The target is the molybdopterin synthase sulfur carrier subunit from Ovalentaria.

Target sequence: MCGSLGVRGAAPDERSVWWFFMTAQVLVLYFAKSAELTGRKEEELPDVPTPISSGDLWRLLLRRHPRLSALQHHVVLAVRQQYVAVGDQVVTLADGDEVAVVPPLSGG

Starting antibody Fv, with the heavy chain (HC) and light chain (LC) each numbered sequentially: VH: QVQLVQSGAEVKKPGASVKVSCKAFGYTSTDYMIHWVRQAPGQGLEWVGWIKLNSGRTKYAQKFQGRVTMTRDTSISTAYMELSRLRSDDTAVYYCARIPGFTEEPGKGVWGQGTMVTVSS VL: DIQMTQSPSSVSASVGDRVTIACRASQDVLSYLNWYQQRPGKAPQLLIYAASRLGSGVPSRFSGSGSGTDFTLTINSLQPEDFATYYCQQYLTGPLTFGGGTKLEIK

In silico complex, binder last:
């Protein structure tokens, strides 16, 4: 169950899905403005709680890099190369997973 | 069903070490964490640390850094906590536990029964 | 480290009463907050996870609320089996930390 549950398909029913509480070592990738705001293009985070909502994951990144607040309301995350809107969506992370901070998509 | 069974009570003198075991039954995977939590008589719960069974990676509360070592033997599904240079204020019941988030039926008793460690001269 | 402060340290109440127990975190823990019940001589048992979600098999008279730094456990219509000690515990970051406990006693 831990680390094997992807972000594809319907979100798990919170009451019917049993996830392990764990931590995961993840590689965070910062693109474009997020790389500029953090001063780095990648970062290894050794103990990210999992499962975790995408909103909470974003808040953890903000705590570590407060300048990322400049991207507030415009950021999208990608977990294992799958886009995840920042919000209530819950993701399960495993050691070695990649989390990308993706620049805002243009409306045009 | 998942069950954690701990080793028996221990009486130690100040300066000694103690090693408590926690054997998991009903698990077939090593992809989980064991937390160690202690409770002095009449006192609250205090987190000691955790160990990931698959990797052996650990994290300890700062007050135990340098005195606690957590290990595991995945072949027998057993986690260990060793506390060295014991003092009288280490007297407590030591629990191993899976701290449930969303991954187990939470009311199924994912805590071990506790191991009383008494440190006295 | 994130300190967890519970209040009150003890409460006297009668069967049928409503009781609230507060838990404050020294830093924002989002909603990563568990509540446990511990009866004398027993290991703790989960009541509430993720601040507000009932554990499996936990009666609906228990509820949790709050986020960030301020959290509340509420017990509606106390039953005889509810007289125990209650602990909050944050699990956002290591070290995981517990509140000091609230002992709920029969008045």
């Amino acid at each position: 169950m831990c680390g094997s549950l992807g972000v594809r398909g319907a979100a798990p029913d919170e009451r019917s899905v049993w996830w392990f509480f764990m931590t995961a070592q993840v590689l965070v990738l910062y693109f474009a403005k997020s790389a500029e705001l953090t001063g780095r293009k990648e970062e290894e985070l050794p103990d990210v709680p999992t499962p975790i909502s995408s909103g909470d994951l974003w808040r953890l990144l903000l705590r570590r890099h407060p300048r990322l607040s400049a991207l507030q309301h415009h950021v999208v995350l990608a977990v294992r190369q799958q886009y995840v809107a920042v919000g209530d969506q819950v993701v399960t992370l495993a050691d070695g997973d990649e989390v990308a901070v993706v620049p805002p998509l243009s409306g045009g | 069903q998942v069950q954690l069974v701990q080793s028996g009570a221990e009486v130690k003198k100040p300066g000694a070490s103690v090693k408590v075991s926690c054997k998991a039954f009903g698990y077939t995977s090593t992809d989980y964490m064991i937390h160690w939590v202690r409770q002095a008589p009449g006192q609250g719960l205090e987190w000691v640390g955790w160990i990931k069974l698959n990797s052996g990676r650990t994290k300890y509360a700062q007050k135990f850094q340098g005195r606690v070592t957590m290990t595991r033997d995945t072949s027998i599904s057993t986690a260990y906590m060793e506390l060295s240079r014991l003092r009288s204020d280490d007297t407590a019941v030591y629990y191993c536990a899976r701290i449930p988030g969303f991954t187990e039926e939470p009311g199924k008793g994912v805590w071990g029964q506790g191991t009383m460690v008494t440190v006295s001269s | 480290d994130i300190q967890m402060t519970q209040s009150p340290s003890s409460v006297s109440a009668s069967v049928g009463d409503r009781v609230t127990i507060a838990c404050r975190a020294s830093q924002d823990v989002l909603s990563y907050l568990n509540w446990y019940q511990q009866r004398p001589g027993k290991a703790p048992q989960l009541l509430i996870y993720a601040a507000s979600r009932l554990g499996s098999g936990v009666p609906s008279r228990f509820s949790g609320s709050g986020s960030g730094t301020d959290f509340t456990l509420t017990i509606n219509s106390l039953q005889p089996e509810d007289f125990a000690t209650y602990y909050c515990q944050q699990y956002l970051t290591g070290p995981l930390t517990f509140g000091g406990g609230t002992k709920l006693e029969i008045k």

The structures and effects on binding all come from a prediction model, so they are plausible estimates rather than measurements.

The first variant is HC E104V, in CDR-H3, where the glutamate lies against target F20. Predicted affinity is essentially unchanged, and the starting design remains the parent. The valine rests on target W19 instead, while HC F102 loses its contact with target P51. Trading one aromatic neighbour for another seems to bring no net gain, and the charge appears dispensable in this setting.

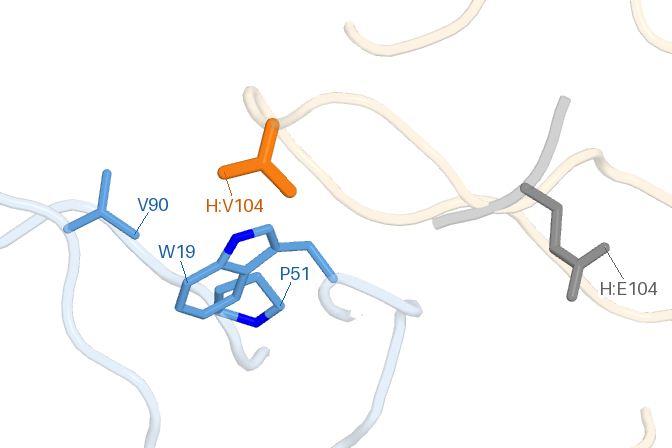
HC E104V near target W19 and P51, with the parent laid onto the new pose, the old side chain gray, the new one orange and target residues blue. The close-ups each come from a single predicted structure, whose polar contacts are dashed; the text goes by what most predictions agree on, which may be fewer bonds.

Next, HC D31W in CDR-H1 is paired with HC W50K in CDR-H2. The aspartate only grazes target F20 and M22, and the tryptophan lightly brushes target T23 and D47. The pair is predicted to destabilize the complex severely, and the antibody can no longer be placed with confidence. A residue with little target contact may still support the binding loops, as the lost tryptophan might, but either substitution could be responsible.

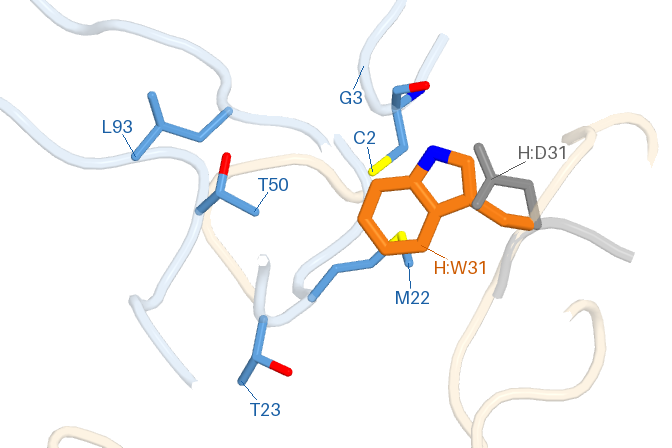
HC D31W, with the variant laid onto the parent's pose, near target residues including M22 and T23.

HC M33Y changes a CDR-H1 methionine that sits against target M22. Predicted affinity falls sharply. There is no reliable pose to inspect, but this is a single substitution, and a reasonable inference is that a rigid aromatic ring cannot fit where the slender, flexible methionine does.

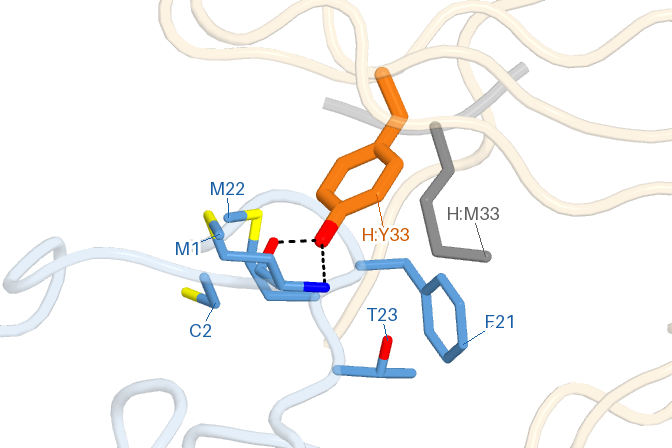
HC M33Y beside target F21, M22 and T23.

HC K52W and HC T103F replace two polar residues together. The CDR-H2 lysine leans on target M22, hydrogen bonds to the backbone of target T23 and forms a salt bridge with target D95. The CDR-H3 threonine contacts target W19 and hydrogen bonds to its backbone. The modelled interaction gets much weaker, with no trustworthy pose. Tryptophan cannot supply the charge, nor phenylalanine the hydroxyl, so lost polar contacts and added bulk are both plausible causes.

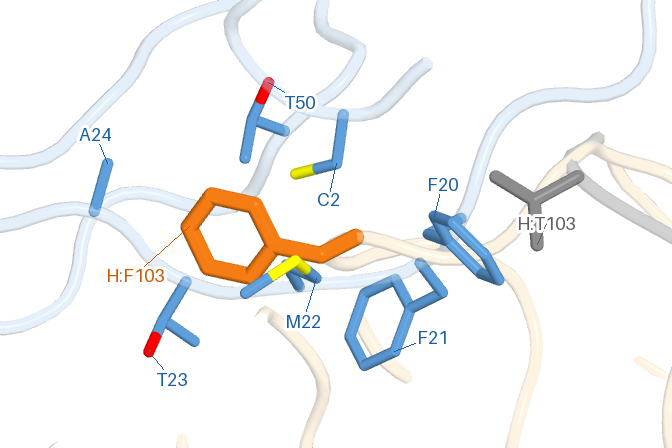
HC T103F, with the variant superposed on the parent's pose, alongside the target stretch from F20 to A24.

Another variant combines HC K52T, at the same lysine, with LC Y32Q. This CDR-L1 tyrosine lies against target P49 and D56 and hydrogen bonds to the latter. The combination is expected to reduce affinity, and the binding geometry is again uncertain. Threonine is short and uncharged, while glutamine lacks the tyrosine's flat face, so two separate anchors may be loosened at once.

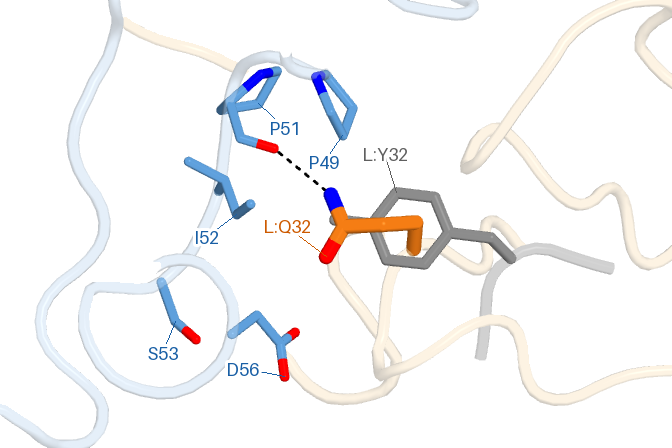
LC Y32Q among target P49, I52 and D56.

HC M33E comes with HC F102Q. In the parent, the methionine contacts target M22, and the CDR-H3 phenylalanine rests on target P51. Predicted affinity rises, and this variant becomes the parent.

HC E33 keeps the contact with target M22 and adds hydrogen bonds to the backbone and side chain of target T23, whereas HC Q102 only skims target P51. Nearby, HC H35 and HC I99 settle against target F21, and HC G101 pairs backbone to backbone with target W19. Glutamate probably suits the site because it has roughly methionine's reach but ends in hydrogen bond acceptors, although its contribution cannot be separated from the glutamine's.

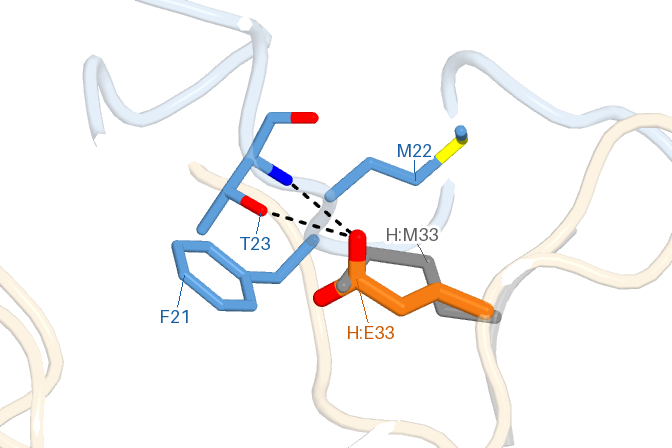
HC M33E with target F21, M22 and T23, the earlier binder laid onto the new pose.

On this parent, HC S29Y is tried with HC W50H. The CDR-H1 serine has no persistent target contact, and the tryptophan just reaches target T23 and D47. The modelled interaction gets weaker. The tyrosine finds no steady partner, and the histidine only grazes target T23. The pose shifts, bringing HC D31 to target L5 and HC R57 to target Q25 while separating HC V110 from target F20. Both variants that replace HC W50 lose ground, which suggests a supporting role, though neither tests it alone.

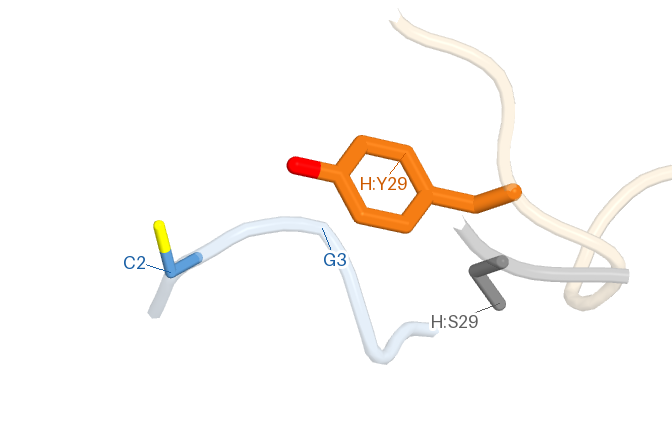
HC S29Y near target C2 and G3, with the parent laid onto the new pose.

The next pair is HC I99T and LC L92I. The CDR-H3 isoleucine holds target F21 through both packing and a backbone-to-backbone hydrogen bond, and the CDR-L3 leucine touches target L60. Together the substitutions are predicted to destabilize the complex. In a shifted pose, the threonine contacts target W19, F21 and M22, and LC I92 still meets target L60. However, HC H35 leaves target F21, HC R98 leaves target F20, and HC G101 loses its bond to target W19. New hydrogen bonds to target Q25 and D47 apparently do not repay the looser grip on these aromatic residues.

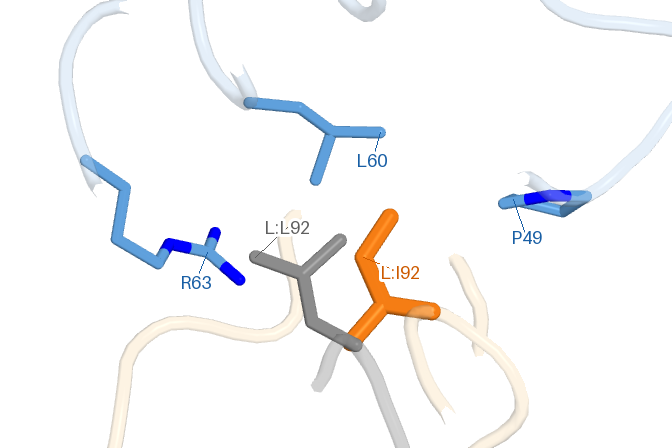
LC L92I with target P49, L60 and R63.

HC I99P, on its own, replaces that same isoleucine at target F21. Predicted affinity falls. The proline makes only glancing contact with target F21, and as the pose moves, HC R98 and HC V110 come off target F20 and the bond between HC G101 and target W19 breaks. Proline has no amide hydrogen and restricts the backbone, which in this parent seems to disturb the loop's contacts without providing replacements.

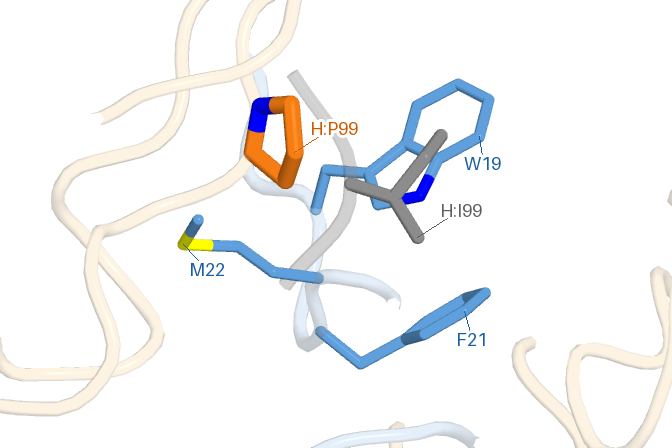
HC I99P beside target W19, F21 and M22, with the parent laid onto the new pose.

HC D31N is then combined with HC K108M in CDR-H3. Both original residues make marginal contacts, the aspartate with target V17 and M22 and the lysine with target F20. This pair is expected to enhance affinity, and both substitutions pass into the new parent. HC M108 lies against target W19 and F20, while HC N31 only brushes target S16, V17 and M22. A nonpolar side chain is a plausible improvement beside two aromatic rings, but removing the aspartate's charge could also contribute.

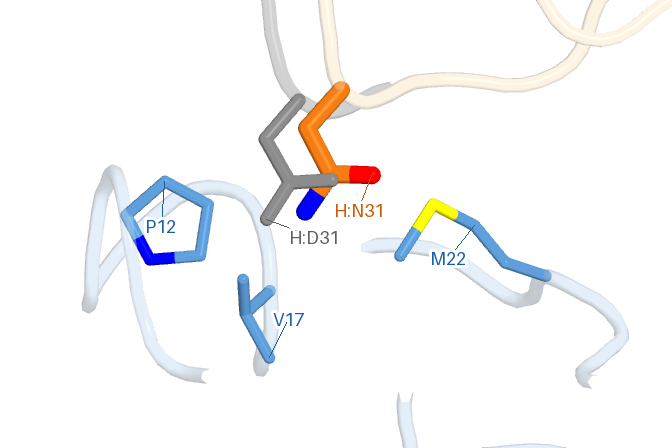
HC D31N near target P12, V17 and M22.

HC R98F alters the base of CDR-H3, where the arginine lies against target F20. The modelled interaction weakens. The phenylalanine makes no lasting target contact, and the pose shifts. HC E33 loses its bond to the backbone of target T23, and target F21 loses both its packing with HC H35 and its backbone bond with HC I99. Contacts form with target Q25 and M22 instead. Arginine's length or charge may help organize this region in a way that a ring cannot.

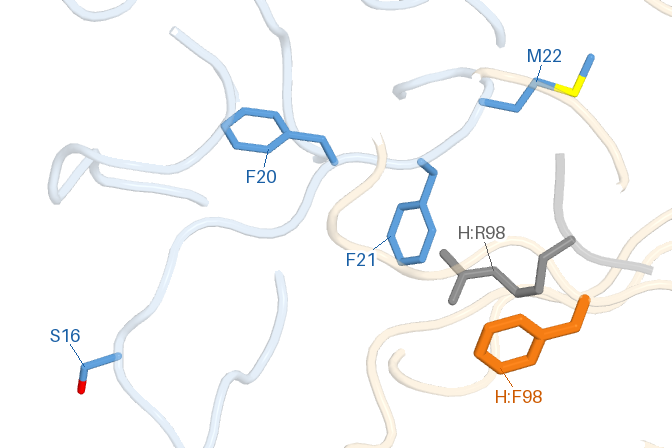
HC R98F with target S16, F20, F21 and M22.

HC R98F is also tried alongside LC L92I, replacing the parent's arginine at target F20 and leucine at target L60. Again, predicted affinity falls. HC F98 remains disengaged, and LC I92 preserves the contact with target L60. In the altered pose, HC E33 exchanges its bond to the backbone of target T23 for one to that of target M22, and it joins HC K52 against target F21. The conservative LC substitution evidently does not make up for the missing arginine.

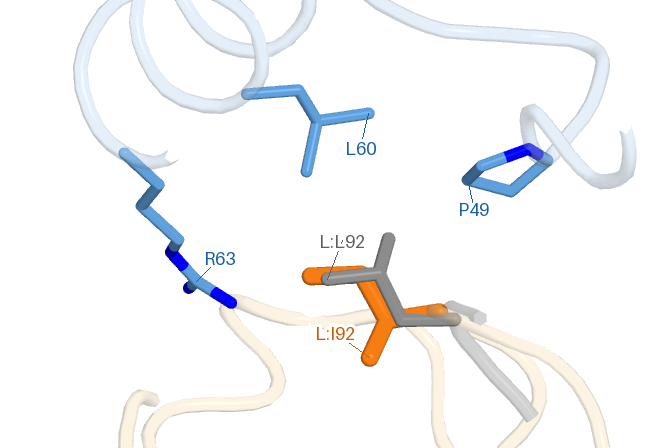
LC L92I beside target P49, L60 and R63.

Another variant joins HC Q102G to LC D28S. The glutamine scarcely reaches target P51, and the CDR-L1 aspartate hydrogen bonds through its backbone to target R63. These substitutions are expected to reduce affinity. Serine keeps the backbone bond, and glycine skims target T50 and P51. The pose shifts, however, and despite some new contacts, target F21 loses its packing with HC H35 and its bond with HC I99, while HC K59 no longer lies against target D47. A floppier CDR-H3 or the loss of negative charge near target R63 could explain the result.

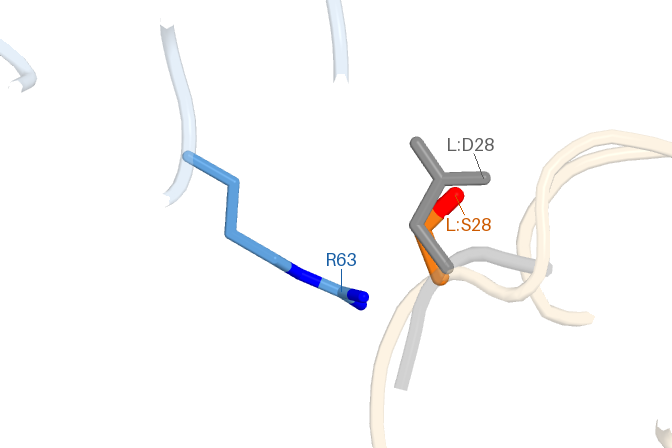
LC D28S next to target R63.

HC H35W replaces the CDR-H1 histidine that sits against target F21. It is predicted to destabilize the complex greatly. The tryptophan has no steady contact with the target, and in the displaced pose the backbone bonds from HC I99 to target F21 and from HC G101 to target W19 both disappear. The larger ring probably does not fit here. HC R57 gains a bond to target Q25, as in several other weakened variants, so that contact alone is a poor sign of progress.

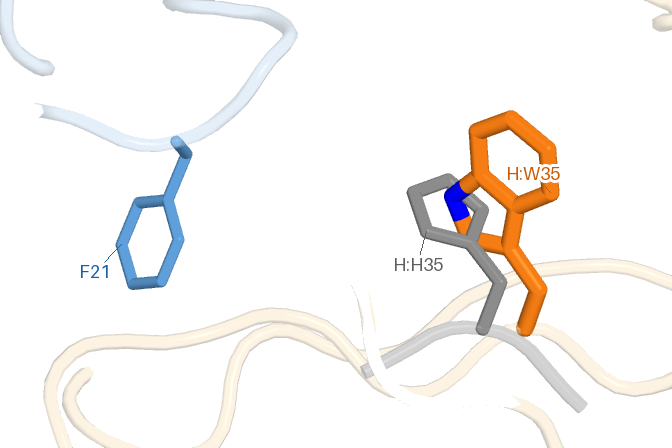
HC H35W and target F21.

HC E33W is paired with HC K59Y. The glutamate contacts target M22 and hydrogen bonds to target T23, and the CDR-H2 lysine forms a salt bridge with target D47. Predicted affinity falls steeply, leaving no dependable pose. Losing the salt bridge may matter, and the result also echoes HC M33Y, consistent with there being too little room for an aromatic side chain at that position.

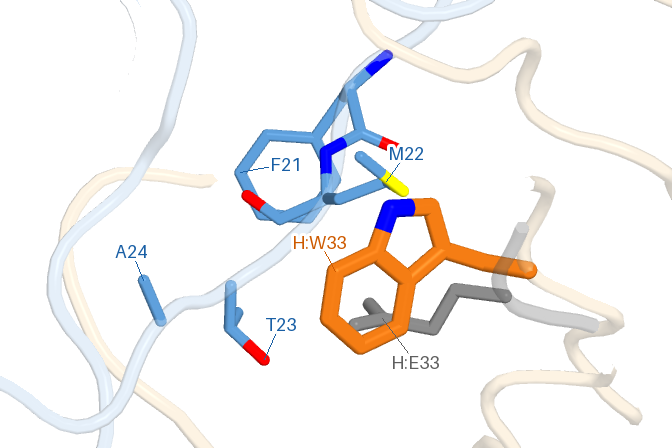
HC E33W, with the variant laid onto the parent's pose, near target F21, M22, T23 and A24.

HC I99P is tried on the current parent, where the isoleucine still lies against target F21 and shares a backbone hydrogen bond with it. The modelled interaction gets stronger, and the proline is carried forward.

HC P99 contacts both target F20 and F21, and the interface rearranges. HC Y27 and HC Y32 close around target F20, while HC E33 gives up its packing on target M22 and its bonds to target T23 and pairs with the backbone of target F20. The same substitution lowers predicted affinity in the earlier parent, which differs only in lacking HC D31N and HC K108M. One or both presumably make a new arrangement available to the stiffened loop.

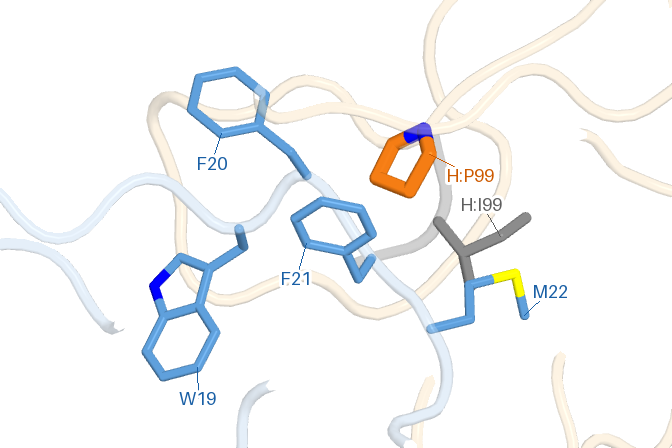
HC I99P among target W19, F20, F21 and M22.

This variant is the best overall, carrying HC D31N, M33E, I99P, F102Q and K108M with an unchanged LC. Its interface is confidently modelled, and its predicted affinity is far above that of the starting design.

Final sequence: VH: QVQLVQSGAEVKKPGASVKVSCKAFGYTSTNYEIHWVRQAPGQGLEWVGWIKLNSGRTKYAQKFQGRVTMTRDTSISTAYMELSRLRSDDTAVYYCARPPGQTEEPGMGVWGQGTMVTVSS VL: DIQMTQSPSSVSASVGDRVTIACRASQDVLSYLNWYQQRPGKAPQLLIYAASRLGSGVPSRFSGSGSGTDFTLTINSLQPEDFATYYCQQYLTGPLTFGGGTKLEIK

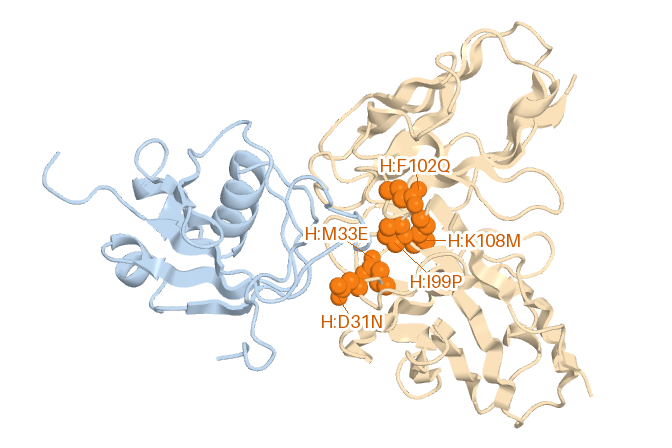
The whole final complex, with the target pale blue, the binder pale orange and the side chains that differ from the start as orange spheres.

The predictions favor a binder that holds the target loop from W19 to T23 with close packing and backbone hydrogen bonds. HC Y27, Y32, R98 and P99 surround target F20, while HC M108, LC Y91 and LC L96 give target M22 nonpolar company. HC G101 pairs with the backbone of target W19. At HC position 33, a slim side chain that can hydrogen bond, such as glutamate, appears to fit well.

Around this core, the models favor complementary charges: HC K52 and HC R57 at target D95, HC K59 at target D47, and LC D28 at target R63. The LC covers the target helix and neighbouring loop, with the tyrosine LC Y32 bonding to target D56 and the aliphatic LC L92 against target P49 and L60.

The predictions argue against large aromatics at HC positions 33 and 35 and against phenylalanine in place of HC R98. Replacing HC W50, HC K52, HC K59, HC T103 or LC Y32 also looks risky, though that evidence comes only from paired substitutions. Proline at HC position 99 is favored only in the parent that already has HC N31 and HC M108, so a rejected substitution can be worth revisiting once its surroundings change.